A binder at this site must cover a hydrophobic patch of leucine, valine and isoleucine while also satisfying the charged side chains and exposed backbone around it. The target is a bacterial SCP2 domain-containing protein, and the binder is a nanobody.

Target sequence: MPKFPSKEWLDEAVRLTNADPECAIAGKGWKGDFGAVIEAEQGKLDKPFVIHVEPGDCDIKRARVLSDPDDLDELEPVYLARAPYSVWKQLLLGTLDPVEAVLKRRISMRGDLQPLIERMRYKGIADRVFAALKTEFPDGP

Starting nanobody: QLQLVESGGGLVQAGGSMRLSCAASRNVANDIMGWHRQAPGKQRELVAKIFSKYTLYADSVKGRFTISRDNTKNTVYLQMNSLKVEDTAVYYCAAEIPLEFHDYWGQGTQVTVSS

Modelled complex:
Amino acid sequence: MPKFPSKEWLDEAVRLTNADPECAIAGKGWKGDFGAVIEAEQGKLDKPFVIHVEPGDCDIKRARVLSDPDDLDELEPVYLARAPYSVWKQLLLGTLDPVEAVLKRRISMRGDLQPLIERMRYKGIADRVFAALKTEFPDGP
Amino acid sequence: QLQLVESGGGLVQAGGSMRLSCAASRNVANDIMGWHRQAPGKQRELVAKIFSKYTLYADSVKGRFTISRDNTKNTVYLQMNSLKVEDTAVYYCAAEIPLEFHDYWGQGTQVTVSS
């Protein structure tokens, strides 16, 4: 069972996303790479976990783990999301609504939000991917 | 550079209504717009936000206040109904610009609710 966050977890999430029957439809016309920072949180995550995602032709071309948030800042990704570990966990578990998280500043989001809003009807991809992942959280269920 | 100018504040009796306006100097259709307020001796607090079709309200104003926007006029509104004395504050328009990762604030407009 892959731990969240880890490279193994990320690789499996990408595989499941790209295999989802709605992936190509949801990815049509998408432009821009995406950076995510899972910030360290005492007793839960000791070091930040830094992700960079490159879109392909209607899918995810590449996802990689970077060693430092500064490496991500230098890439100047089109989209950048930053939040503590516990916020990402709540988003994955579905106990925190993503629009609410942005509006309440629980997650910091940089980029043009319009393409993200247009694709909210495909949020079922993320739900199916997470349901298929057997995720282990360092701080328990 | 973005400028925000509030208008519509003033004196109103408890139970009354008032509409605030915030004119933006450029298109803000893709930005998070909101109203905050600061009562004397208190910290500034969120009142309402609007982003696309989504809205968020502070619990203290739910059902009484409505945020809306007219993107053709680059203007955001706050309709305040059933006003209470505790709604007395300086009201600020704010814009959170995700592309710039920067916030802008207006000068504020005073709302005073008399009993």

Numbering runs sequentially along each chain, not by an antibody scheme. All structures and binding outcomes here are computer predictions, not measurements. Each round alters the working design, meaning the best one so far.

## Round 1: positions 32 and 101

What happens when the nanobody changes from I to W at position 32, in CDR1, and from F to M at position 101, in CDR3?

Prediction: Computed binding goes down sharply, and the starting design stays. I32 rested against the target's L103, and F101 against its S108 and R110. The variant cannot be placed reliably on the target, and neither replacement can be blamed alone.

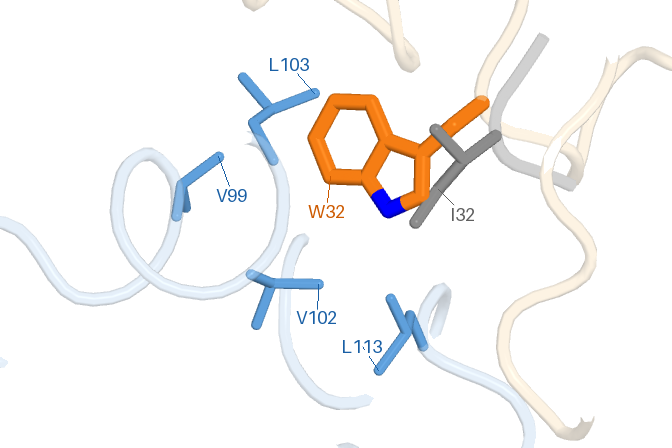
I to W at position 32, with the old side chain gray, the new one orange, and target V99, V102, L103 and L113 blue. The close-ups each come from a single predicted structure, whose polar contacts are dashed; the discussion ignores those that don't recur across predictions.

## Round 2: position 54

How does Y to M at position 54, in CDR2, fare?

Prediction: It scores far below the working design. Y54 covered the target's V99 and I117. No dependable structure emerges with methionine, but a flexible chain may be a poor substitute for a broad ring on these helical residues.

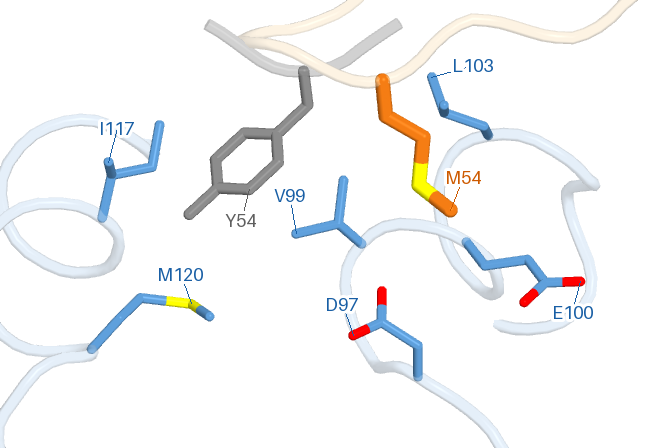
Y to M at position 54, with target V99, L103, I117 and M120.

## Round 3: position 96

What follows from E to Y at position 96, in CDR3?

Prediction: This is expected to hurt badly. E96 lay against the target's R105 and formed a salt bridge with it. The variant's placement is uncertain, though losing the negative charge is a likely cause.

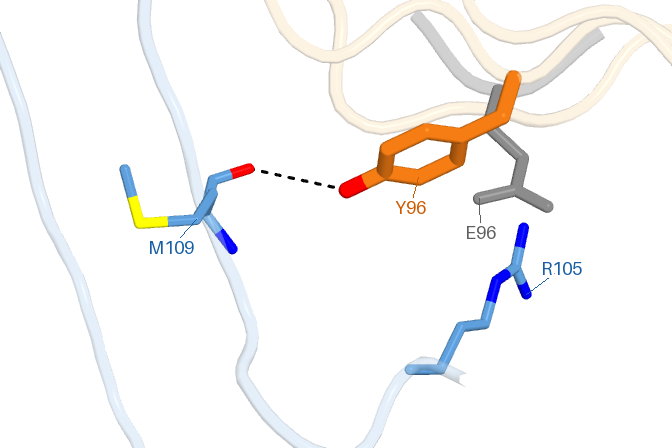
E to Y at position 96, with target R105 and M109.

## Round 4: position 51

What does F to L at position 51, in CDR2, do?

Prediction: Computed binding goes up, and L51 joins the working design. Leucine keeps the ring's contacts with target L113 and I117 and adds L103, suggesting that a smaller, branched side chain fits this patch better. The binder's N30 also comes to rest on target Q114.

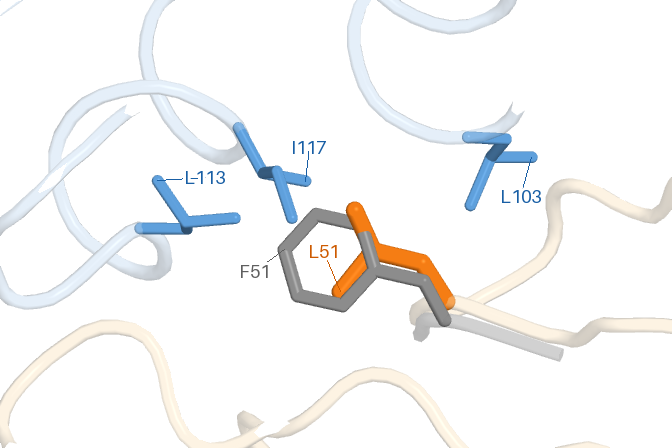
F to L at position 51, with target L103, L113 and I117.

## Round 5: position 103

What is the effect of D to Y at the binder's position 103, in CDR3?

Prediction: The modelled interaction gets much weaker. A salt bridge to target R105 becomes a hydrogen bond. The binder's E96 also stops packing against R105, and its P98 and L99 lose contacts with target G111, so the aspartate may help hold CDR3 in place.

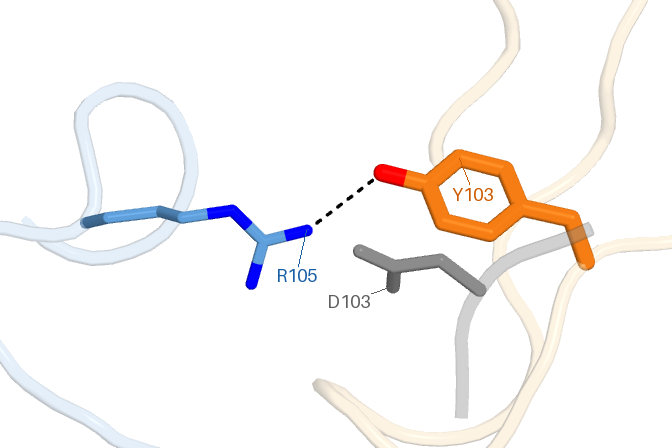
D to Y at position 103, with target R105.

## Round 6: positions 30 and 99

What comes of pairing N to R at position 30, in CDR1, with L to R at position 99, in CDR3?

Prediction: The pair scores above the working design, and both are carried forward. R30 still lies against target Q114 and adds a salt bridge to D112, while R99 only grazes target G111, where leucine had packed. The new bridge is a plausible reason, but this round cannot separate the replacements.

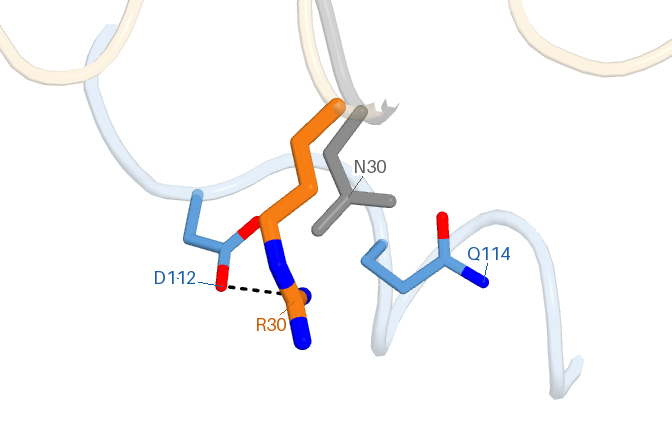
N to R at position 30, with target D112 and Q114.

## Round 7: position 98

How does the design respond to P to F at position 98, in CDR3?

Prediction: Computed binding goes down. Phenylalanine keeps the backbone hydrogen bond to target G111 and the contact with L113, and also reaches V102. However, the binder's L51 loses target L103 and its Y54 loses I117, so the bulky ring may displace CDR2.

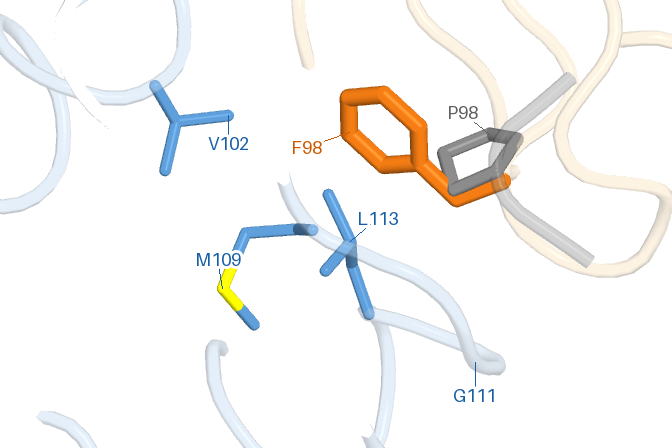
P to F at position 98, with target V102, M109, G111 and L113.

## Round 8: position 101

What about F to E at position 101?

Prediction: It scores about level with the working design, which keeps F101. Either side chain lies against target R110, and glutamate forms no salt bridge despite its opposite charge.

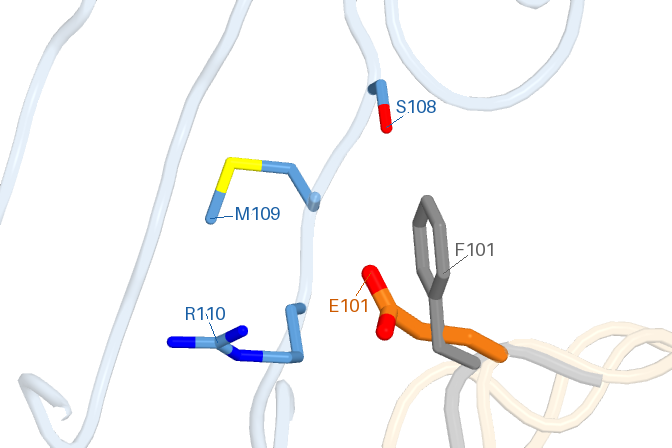
F to E at position 101, with target S108, M109 and R110.

## Round 9: position 30

What does R to N at position 30 do, with R99 still in place?

Prediction: The reversal is expected to hurt. Asparagine stays against target Q114 and hydrogen-bonds to it, but the D112 salt bridge disappears, as does the contact between the binder's Y54 and target I117. This supports a contribution from R30 itself in round 6.

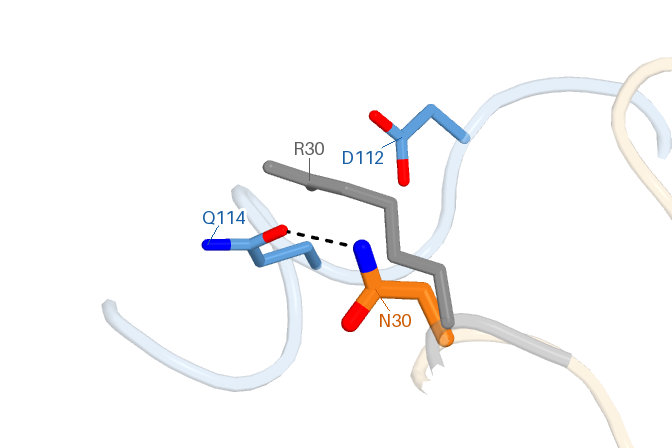
R to N at position 30, with target D112 and Q114.

## Round 10: position 30

Where does R to H at position 30 leave the design?

Prediction: Computed binding is essentially unchanged, and R30 stays. Histidine keeps the contact with target Q114 and meets D112 through a hydrogen bond, so a salt bridge appears not to be essential.

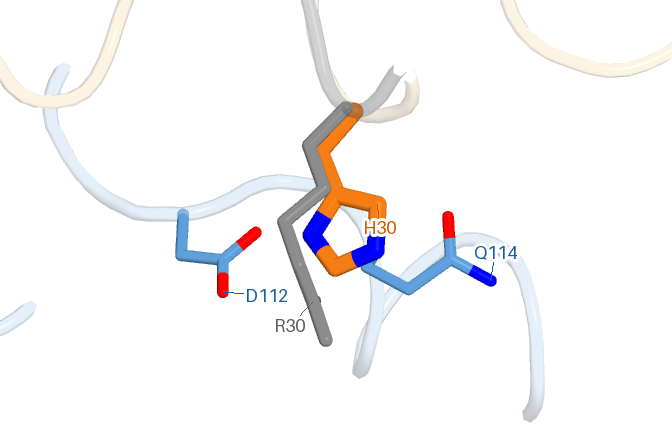
R to H at position 30, with target D112 and Q114.

## Round 11: position 101

How does F to N at position 101 compare?

Prediction: The modelled interaction holds about steady, and F101 remains. Asparagine also rests on target R110, while the binder's R99 settles against target G111. At this stage, the ring seems dispensable.

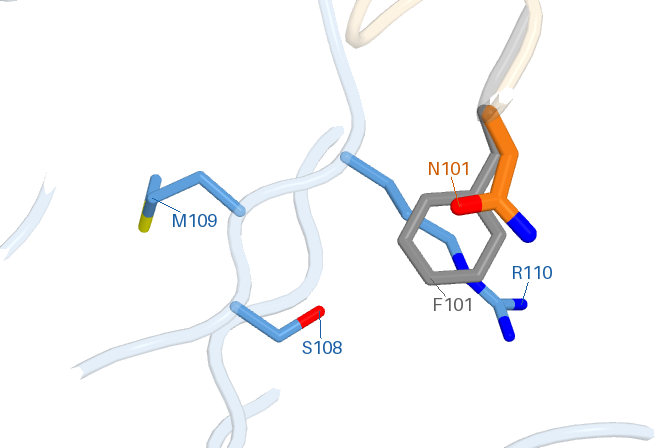
F to N at position 101, with target S108, M109 and R110.

## Round 12: position 30

What results from R to K at position 30?

Prediction: Lysine scores below the working design. Like arginine, it bridges to target D112 and lies against Q114, so the contacts do not explain the drop.

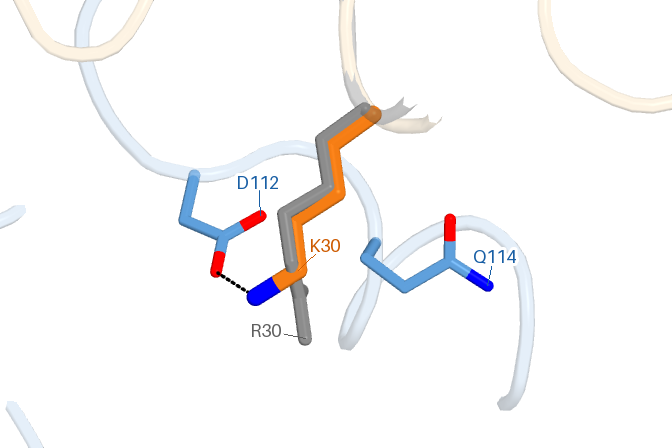
R to K at position 30, with target D112 and Q114.

## Round 13: position 98

What happens with P to N at position 98?

Prediction: The modelled interaction gets stronger, and N98 enters the working design. It retains proline's backbone hydrogen bond to target G111 and its contact with L113, and adds a hydrogen bond to the backbone of M109. A small amide probably suits this strand because it can bond where proline and phenylalanine side chains cannot.

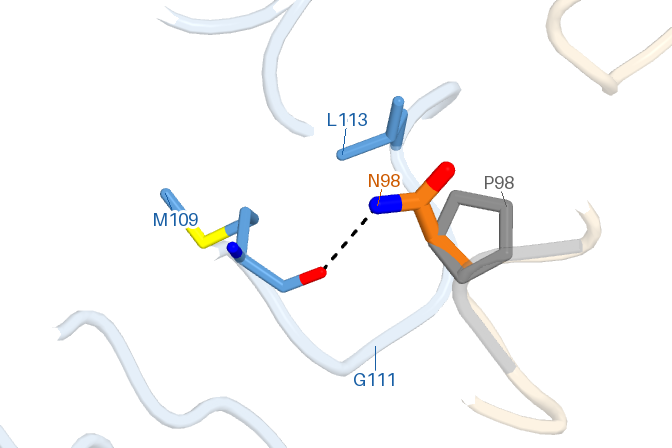
P to N at position 98, with target M109, G111 and L113.

## Round 14: positions 101 and 103

How do F to T at position 101 and D to E at position 103 fare together?

Prediction: Computed binding goes down steeply. In the working design, F101 now lies against target M109 as well as R110, whereas threonine makes no lasting contact. E103 keeps the salt bridge to target R105 and packs against it, but the binder's N98 loses its bond to M109. Either replacement could be responsible.

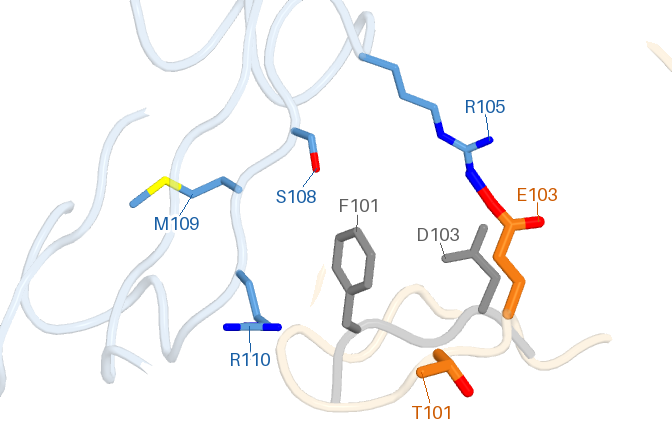
F to T at position 101 and D to E at position 103, with target R105, S108, M109 and R110.

## Round 15: position 101

What does F to E at position 101 do now that the binder carries N98?

Prediction: This time it scores far below the working design. Glutamate loses target M109 and only brushes R110. N98 shifts to different contacts with target G111, giving up the backbone-to-backbone bond there, its bond to M109 and its packing on L113. Since the same replacement was neutral beside P98, the ring probably supports the arrangement that N98 adopts.

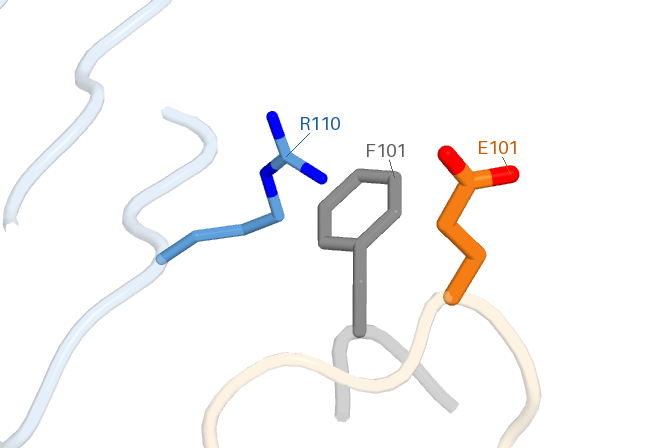
F to E at position 101, with target R110 and the old binder overlaid on the new pose.

## What the target wants

The best design overall carries N to R at position 30, F to L at position 51, P to N at position 98 and L to R at position 99. Its computed binding is far above that of the start, and its interface is modelled with confidence.

Final nanobody: QLQLVESGGGLVQAGGSMRLSCAASRNVARDIMGWHRQAPGKQRELVAKILSKYTLYADSVKGRFTISRDNTKNTVYLQMNSLKVEDTAVYYCAAEINREFHDYWGQGTQVTVSS

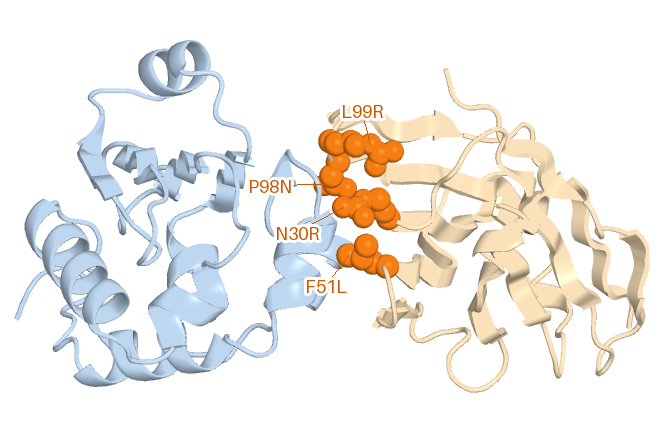
The final complex, with the target pale blue, the binder pale orange and side chains that differ from the start as orange spheres.

Over the target's V99, L103, L113 and I117, the predictions favor hydrophobic cover from the binder's I32, L51, Y54 and L56, with leucine preferred to phenylalanine at 51 and tyrosine to methionine at 54. The binder's K49, never varied, hydrogen-bonds to the backbone of target L103.

Around that patch, they favor acidic residues at binder positions 96 and 103, facing target R105, and arginine or histidine at 30, facing D112. Along target M109 to G111, they favor asparagine at 98 together with phenylalanine at 101. The binder's R99 ends up against target D112, but its own contribution was never isolated.

The predictions argue against tyrosine in place of either acid, lysine or asparagine at 30, phenylalanine at 98, and tryptophan at 32 combined with methionine at 101. They also argue against removing the ring at 101 once N98 is present: a position that tolerates change in one design may stop doing so when a neighbour changes.